# Designing a minibinder against a bacterial DUF4286 family protein

The target is a bacterial DUF4286 family protein: MDLYHIWCNLEPGTSDVEFCAAVDAYLGALRAEGRIAGHRITRRKLGLGPRELGEFHVAIEVEDLAQLDRAFLEVSTRGGPIEALHRAVNQHARDLSFALYRDFPDAGRRRGGELF

The starting binder is: GEVSPEERERLIREARRKIRRARRELEDEELREFLARQEANLERIRRDEDPGRYAGLLRAVIRARSAVEVVNAILVGMAYVMAGNPADFERAQ

Co-folded model of the target and the binder:
Amino acid sequence: MDLYHIWCNLEPGTSDVEFCAAVDAYLGALRAEGRIAGHRITRRKLGLGPRELGEFHVAIEVEDLAQLDRAFLEVSTRGGPIEALHRAVNQHARDLSFALYRDFPDAGRRRGGELF
Amino acid sequence: GEVSPEERERLIREARRKIRRARRELEDEELREFLARQEANLERIRRDEDPGRYAGLLRAVIRARSAVEVVNAILVGMAYVMAGNPADFERAQ
Repeated sequence: MDLYHIWCNLEPGTSDVEFCAAVDAYLGALRAEGRIAGHRITRRKLGLGPRELGEFHVAIEVEDLAQLDRAFLEVSTRGGPIEALHRAVNQHARDLSFALYRDFPDAGRRRGGELF
Repeated sequence: GEVSPEERERLIREARRKIRRARRELEDEELREFLARQEANLERIRRDEDPGRYAGLLRAVIRARSAVEVVNAILVGMAYVMAGNPADFERAQ
């Protein structure tokens, strides 16, 4: 399992609960179509953490990079019912940063010496 | 920045060269398959109605100095395209 992390800030004047609802609807539609395995939305607690990371954090769960690529293709086509949800998210997020993490330990590491 | 179709074609050619090199250098099969898919996706990028949507991603790939940096550049650029903010990616570079 891989986690694609996105941090962002909201444009001034954006409702935080409406933003989270839009992101949840967007990622929920992708999950329902099998494009991602899950998602989670969190917000910075007590102002703790590196200053370069945004106020909101979105974790997108995918089984592997192949599933992530399929999710990217869905977004890139810009067609169908997904486009309106994607636009709602895009209009409100700024200062994006991201990271990709994977499950660890993994099979190669538990067995030792197999791959680097 | 506005991107002409001619500049997009140049960026695609240079990015393809970088992706092919990274595919040969990486040992991890998942990363090699990922880059194979990204090389195939360049045709979709070429046909996008907005010549500039992927320009930041392509430039970051071209500037990459290692196979791992090529993978990172693609994943960063994908995040900005998925968020619908490719111009912000260009400014962040």

Every structure here is computed, and every effect on binding is a prediction drawn from the modelled interface, not a measurement.

## Variant 1

Problem: Val81, in the binder's fourth helix, rests against target Phe72. What happens with phenylalanine in place of Val81?

Solution: Computed binding goes up sharply, and this becomes the running best. Phe81 keeps the Phe72 contact, reaches target Ser76 and hydrogen-bonds through its backbone to target His86. The ring probably covers this partly aromatic surface more fully than valine can.

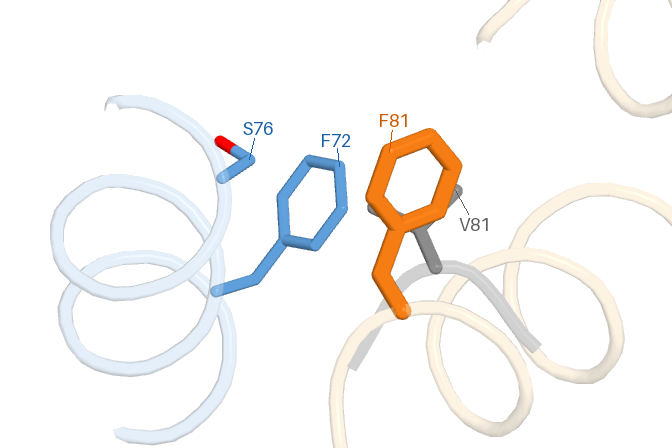
Phenylalanine (orange) in place of Val81 (gray), with target Phe72 and Ser76 in blue. Only one of the repeated predictions is pictured each time, with dashes for its possible hydrogen bonds; a bond that most other predictions lack is treated as absent in the text.

## Variant 2

Problem: Nearby, binder Ala83 touches target Ile6. How does phenylalanine in place of Ala83 fare?

Solution: Computed binding holds about level, so alanine stays. The ring reaches a hydrophobic pocket of target Ile6, Tyr26, Leu27, Val58, Ile60 and Val89. Binder Ala79 and Met82 give up some packing, which may offset the gain.

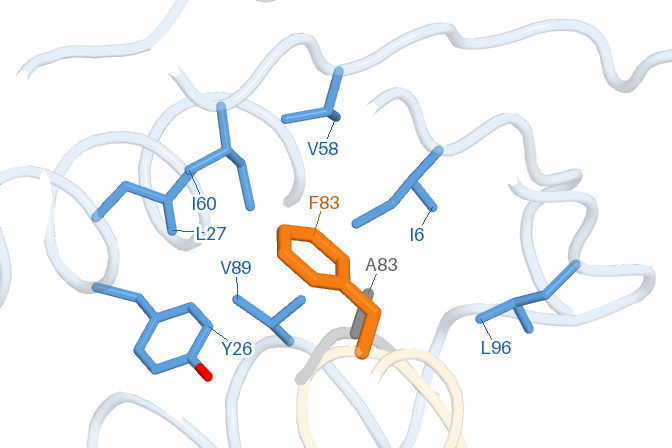
Phenylalanine in place of Ala83, among target Ile6, Tyr26, Leu27, Val58, Ile60 and Val89.

## Variant 3

Problem: Glu30, in the binder's second helix, lies against target Leu65 and hydrogen-bonds to its backbone, near the like charge of target Asp2. What does isoleucine in place of Glu30 do?

Solution: The variant underperforms by a wide margin in silico and is dropped. Ile30 holds no stable contact with the target. Glutamate's hydrogen bond and packing appear to outweigh any repulsion from Asp2.

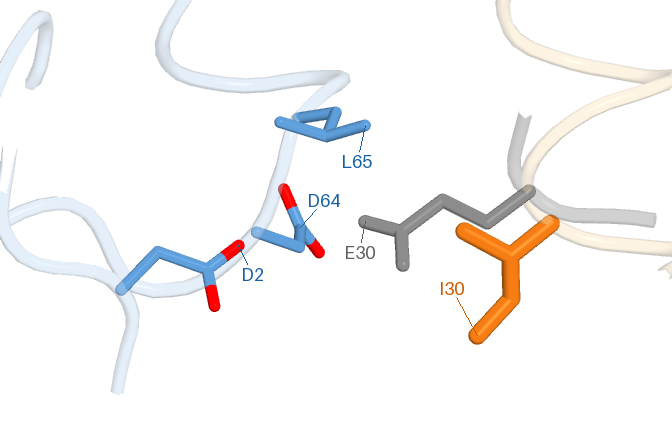
Isoleucine in place of Glu30, beside target Asp2, Asp64 and Leu65.

## Variant 4

Problem: Tyr54, in the binder's third helix, hydrogen-bonds to the backbone of target Ser76. What follows from isoleucine in place of Tyr54?

Solution: Computed binding goes down steeply, and tyrosine is kept. Ile54 has no lasting target contact, and binder Glu30 loses its bond to target Leu65. Isoleucine likely lacks the reach of the hydroxyl-tipped ring.

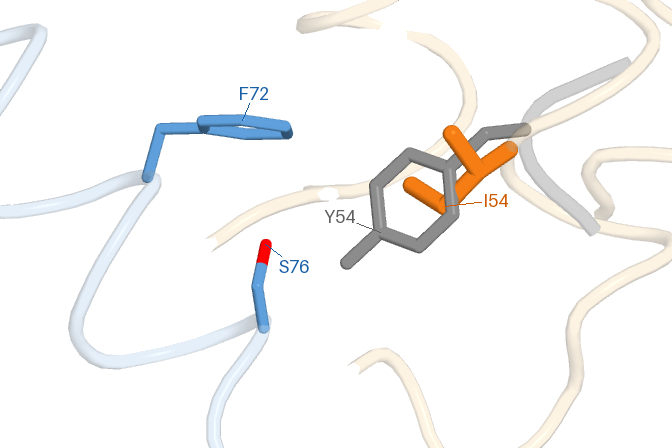
Isoleucine in place of Tyr54, with target Phe72 and Ser76.

## Variant 5

Problem: Binder Arg53 bonds to the backbone of target Ser76 and leans on the like-charged target Arg78. Binder Met82 contacts target Tyr26, Ala71, Phe72 and Val75, and binder Ala83 meets target Ile6. What comes of glutamate in place of Arg53, leucine in place of Met82 and glutamine in place of Ala83?

Solution: Together they underperform the running best in silico, and none is kept. Glu53 forms a salt bridge with Arg78, Leu82 trades Ala71 and Phe72 for target Tyr4, and Gln83 adds target Val58. Lost packing or an amide in a hydrophobic pocket could be responsible, but the effects cannot be separated.

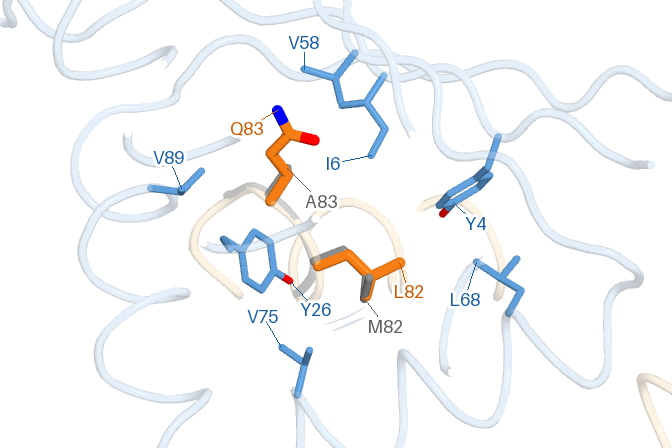
Leucine in place of Met82 and glutamine in place of Ala83, near target Tyr4, Ile6, Tyr26, Val58 and Val75.

## Variant 6

Problem: Along the binder's fourth helix, Asn72 grazes target Phe98, Val76 sits against it, and Ala83 touches target Ile6. What about glutamine in place of Asn72, glutamate in place of Val76 and phenylalanine in place of Ala83?

Solution: This combination outperforms in silico and becomes the running best. Gln72 and Glu76 both lie against Phe98, while Phe83 fills the hydrophobic pocket. Since Phe83 alone makes little difference, the gain may come from the other substitutions or from their combination with it.

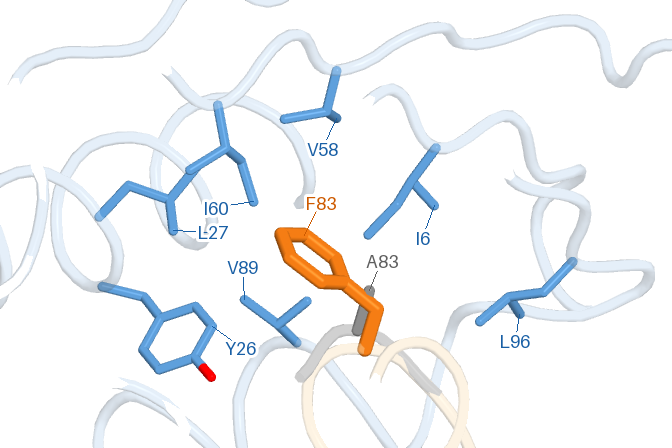
Phenylalanine in place of Ala83, with target Ile6, Tyr26, Leu27, Val58, Ile60 and Val89.

## Variant 7

Problem: Binder Glu76 now contacts target Phe98. Does asparagine in place of Glu76 change anything?

Solution: The two are about even in silico, so glutamate remains. Asn76 still meets Phe98, which suggests that this contact does not need a negative charge.

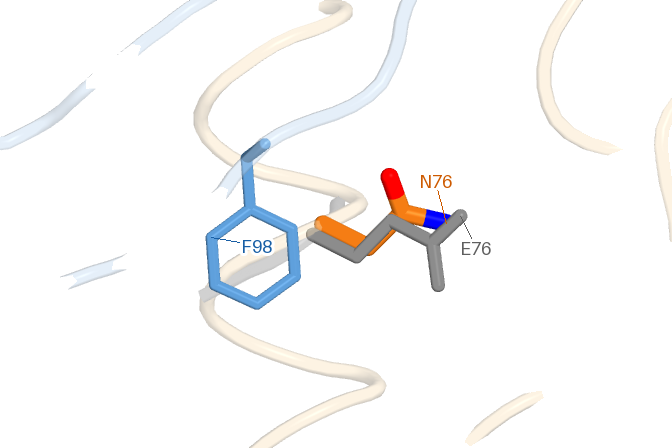
Asparagine in place of Glu76, next to target Phe98.

## Variant 8

Problem: Binder Glu30 still touches target Leu65 and bonds to its backbone, close to target Asp2. How does a neutral, polar asparagine in place of Glu30 perform?

Solution: There is a large fall in computed binding, and Glu30 stays. Like isoleucine, Asn30 makes no sustained target contact. Polarity alone seems insufficient, and reaching the Leu65 backbone may take glutamate's length or its carboxylate.

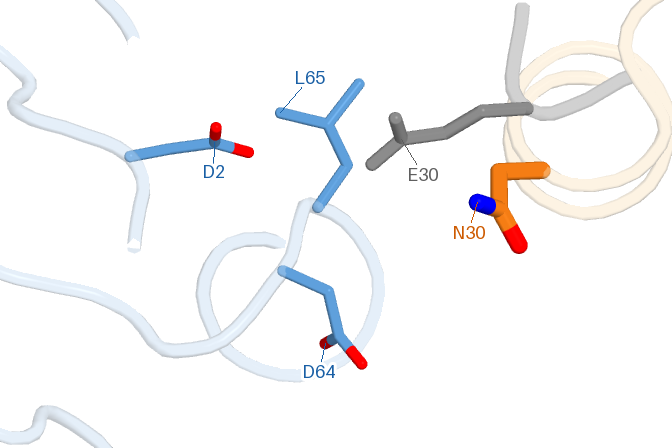
Asparagine in place of Glu30, with target Asp2, Asp64 and Leu65.

## Variant 9

Problem: Binder Glu76 lies against an aromatic ring, target Phe98. What is the effect of tyrosine in place of Glu76?

Solution: Computed binding goes down, and the variant is set aside. Tyr76 touches Phe98, but binder Gln72 no longer does. Asn76 costs that same contact without a penalty, so the contacts do not clearly explain this result.

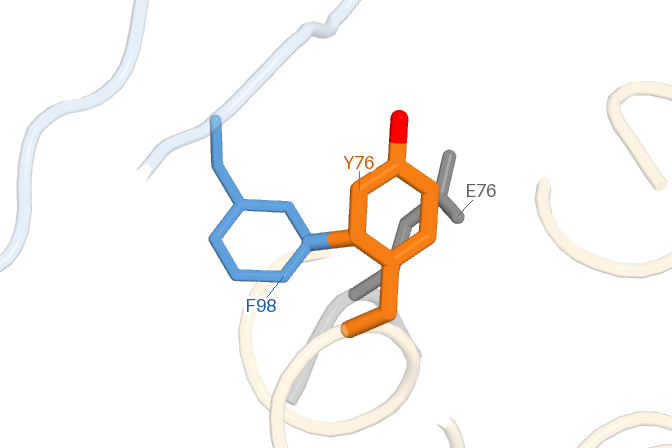
Tyrosine in place of Glu76, beside target Phe98.

## Variant 10

Problem: Arg44, in the binder's second helix, leans on target Leu73. Where does glutamine in place of Arg44 leave the design?

Solution: Computed binding is essentially unchanged, and the running best stands. Gln44 only brushes target Leu73, Ser76 and Thr77. Binder Asn41 picks up Leu73 and a hydrogen bond to target Asp69, perhaps compensating.

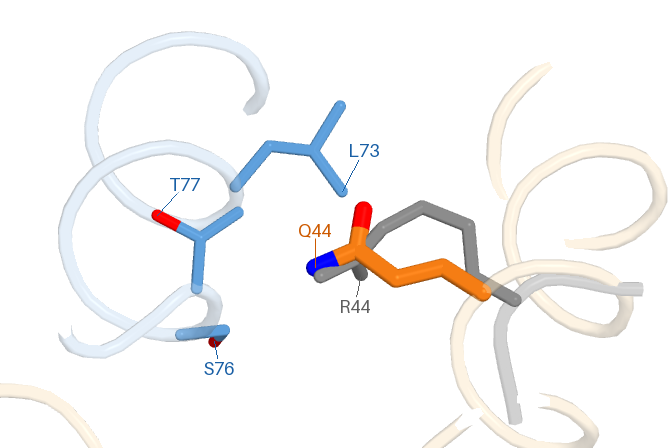
Glutamine in place of Arg44, near target Leu73, Ser76 and Thr77.

## Variant 11

Problem: Binder Met82 nestles against target Ala71 and Phe72, while its backbone bonds to target Tyr26 and His86. What happens with serine in place of Met82?

Solution: Serine underperforms in silico, so methionine is retained. Ser82 keeps only the backbone bond to Tyr26. A short polar side chain presumably cannot replace methionine's long, flexible hydrophobic surface.

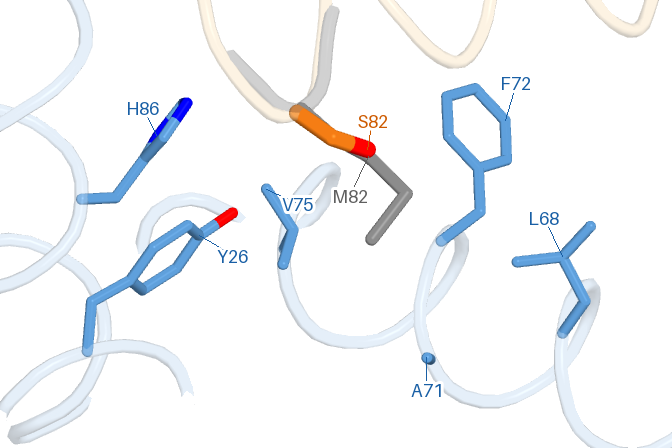
Serine in place of Met82, among target Tyr26, Ala71, Phe72 and His86.

## Variant 12

Problem: Binder Phe81 contacts target Phe72 and His86, binder Phe83 occupies the pocket, and Gly84 in the following loop skims target Asn90 and Leu96. What results from methionine in place of Phe81, valine in place of Phe83 and aspartate in place of Gly84?

Solution: Computed binding goes far down, and all three are discarded. The binder shifts on the target. Met81 keeps the same partners, Val83 reaches only target Ile6 and Val58, and Asp84 makes glancing contacts. An underfilled pocket is a plausible cause, though no single substitution can be blamed.

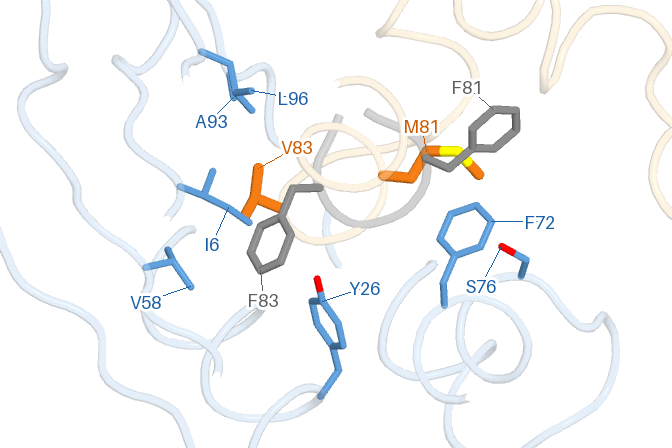
Valine in place of Phe83 and methionine in place of Phe81, with target Ile6, Tyr26, Val58 and Phe72.

## Variant 13

Problem: Binder Asn41 grazes target Leu73, while Arg21 and Val71, in the binder's first and fourth helices, have no regular target partner. How do glutamate in place of Arg21, threonine in place of Asn41 and leucine in place of Val71 fare?

Solution: The trio underperforms in silico and is not carried forward. Thr41 lightly touches target Asp69 and Phe72, and the other two remain off the interface. The contacts offer no clear explanation.

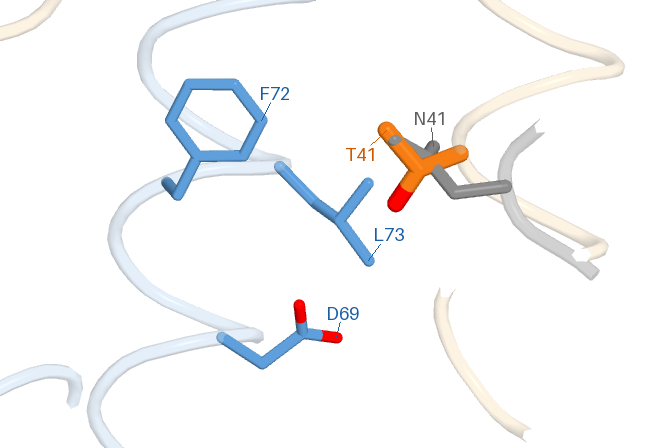
Threonine in place of Asn41, near target Asp69, Phe72 and Leu73.

## Variant 14

Problem: Arg37, in the binder's second helix, lies against target Ala66 and Asp69 and forms a salt bridge with the latter. What does lysine in place of Arg37 do?

Solution: Computed binding hardly moves, and arginine stays. Lys37 keeps the packing without the salt bridge. A new hydrogen bond from binder Asn41 to Asp69 may make up the difference.

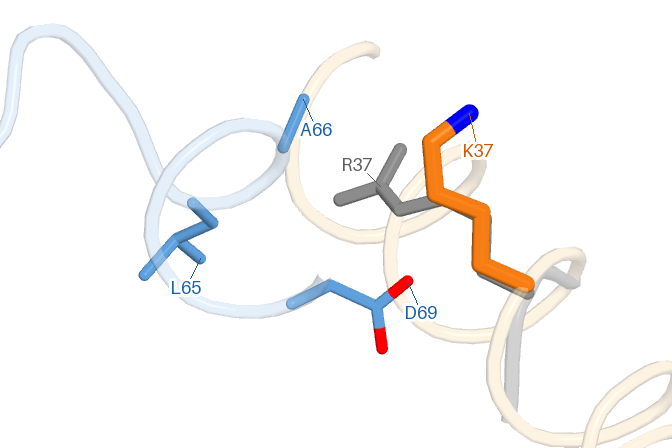
Lysine in place of Arg37, beside target Leu65, Ala66 and Asp69.

## Variant 15

Problem: Binder Phe83 sits among target Ile6, Tyr26, Leu27, Val58, Ile60 and Val89. How does this pocket respond to tryptophan in place of Phe83?

Solution: The larger ring underperforms in silico, leaving Phe83 in the running best. Trp83 gains target Val23 and Leu96 but loses Tyr26, and binder Gln72 and Leu75 come off target Phe98. The extra bulk may disturb how the helix sits.

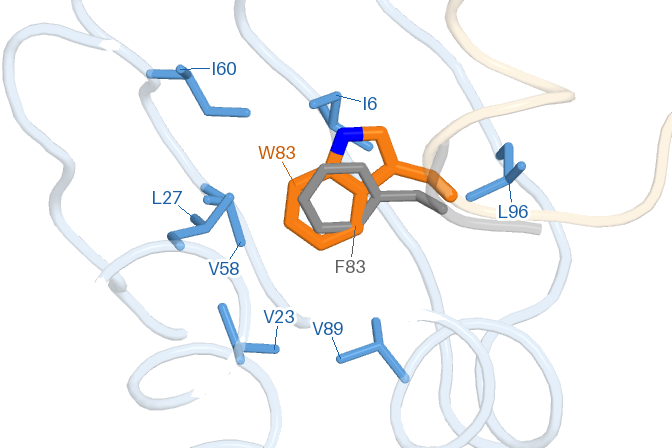
Tryptophan in place of Phe83, among target Ile6, Val23, Leu27, Val58, Ile60, Val89 and Leu96.

## Variant 16

Problem: Val68, in the binder's fourth helix, makes no persistent contact with the target. What follows from glutamine in place of Val68?

Solution: Computed binding goes up, making this the running best. Gln68 also stays off the interface. Elsewhere, binder Asp50 forms a salt bridge with target Arg78, binder Arg53 bonds to the backbone of target Ser76, and binder Phe83 reaches target Val23. The benefit is presumably indirect, and the contacts do not show how it arises.

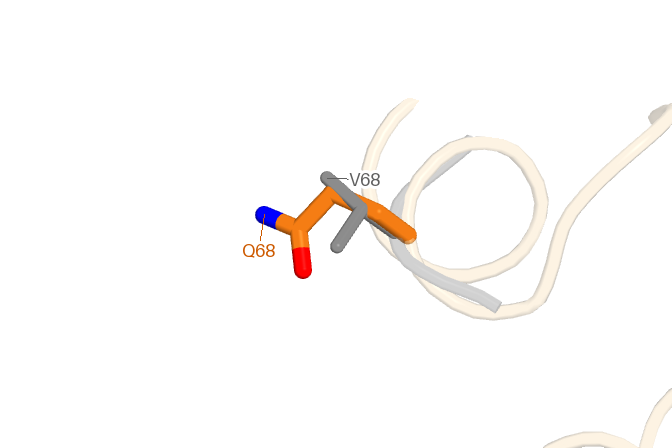
Glutamine in place of Val68, with no target residue close enough to be drawn.

## Variant 17

Problem: Binder Ala79 touches target Ile6 and hydrogen-bonds through its backbone to target Tyr4. What about leucine in place of Ala79?

Solution: Leucine underperforms the running best in silico and is dropped. Leu79 lies against target Tyr4 and Phe98, but the hydrogen bond and the Ile6 contact are gone. A small side chain probably lets the backbone approach more closely.

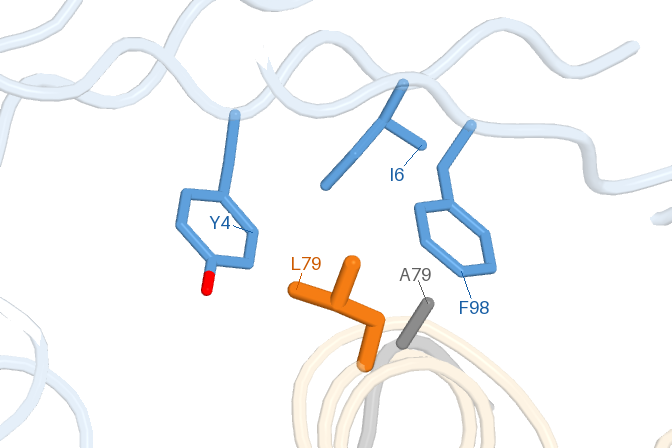
Leucine in place of Ala79, with target Tyr4, Ile6 and Phe98.

## Variant 18

Problem: In the running best, binder Tyr54 only skims target Phe72 and Ser76. What is the effect of glutamine in place of Tyr54?

Solution: Computed binding goes down, so tyrosine remains. Gln54 keeps just a faint touch on Phe72. Such light contacts explain little, but with isoleucine also underperforming, the ring may help support this part of the interface.

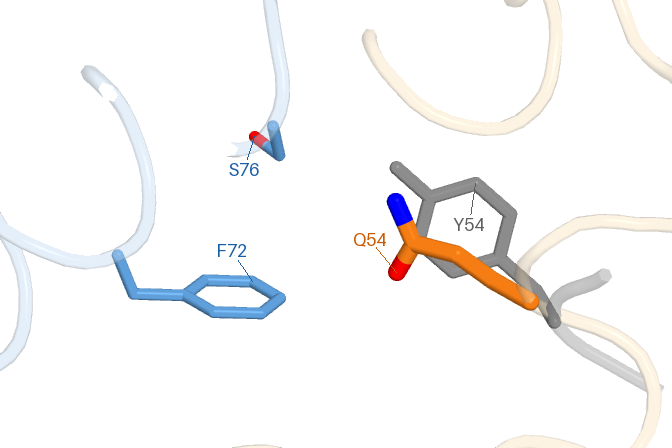
Glutamine in place of Tyr54, beside target Phe72 and Ser76.

## The resulting design

The overall best is variant 16, which far outperforms the starting binder in silico. It carries Phe81 from variant 1, Gln72, Glu76 and Phe83 from variant 6, and its own Gln68.

Its sequence is: GEVSPEERERLIREARRKIRRARRELEDEELREFLARQEANLERIRRDEDPGRYAGLLRAVIRARSAQEVVQAILEGMAYFMFGNPADFERAQ

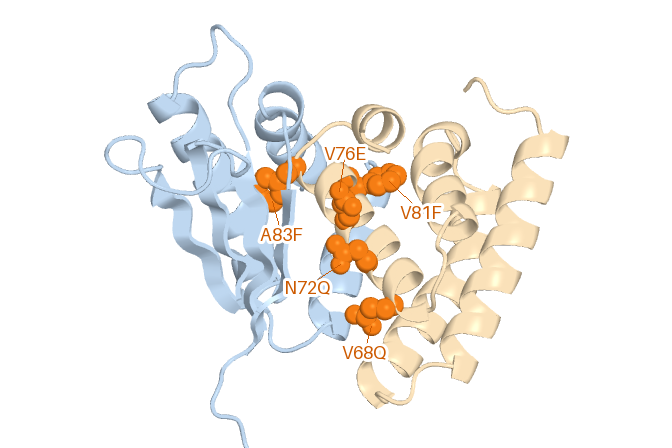
The whole final complex, with the target pale blue, the binder pale orange and the side chains that differ from the start as orange spheres.

## What this target wants from a binder

The predictions favor well-fitted hydrophobic side chains at the end of the binder's fourth helix: phenylalanine at 81 against target Phe72, methionine at 82 over target Ala71 and Phe72, and a small alanine at 79 whose backbone bonds to target Tyr4. Phenylalanine at 83 fills the pocket around target Ile6, though it gives no clear gain alone. Binder positions 72, 75 and 76 cover target Phe98, with glutamate and asparagine serving about equally at 76.

On the other helices, the predictions favor keeping binder Glu30, which reaches the backbone of target Leu65, and binder Tyr54, near target Ser76. Lysine at 37 and glutamine at 44 are tolerated. Away from direct contact, glutamine at binder position 68 is preferred to valine.

The predictions argue against extra bulk as tyrosine at 76, leucine at 79 or tryptophan at 83, and against shorter side chains at 30, 54 and 82. Touching more of the target does not by itself raise computed binding, so each new contact is best weighed against the packing and backbone hydrogen bonds it displaces.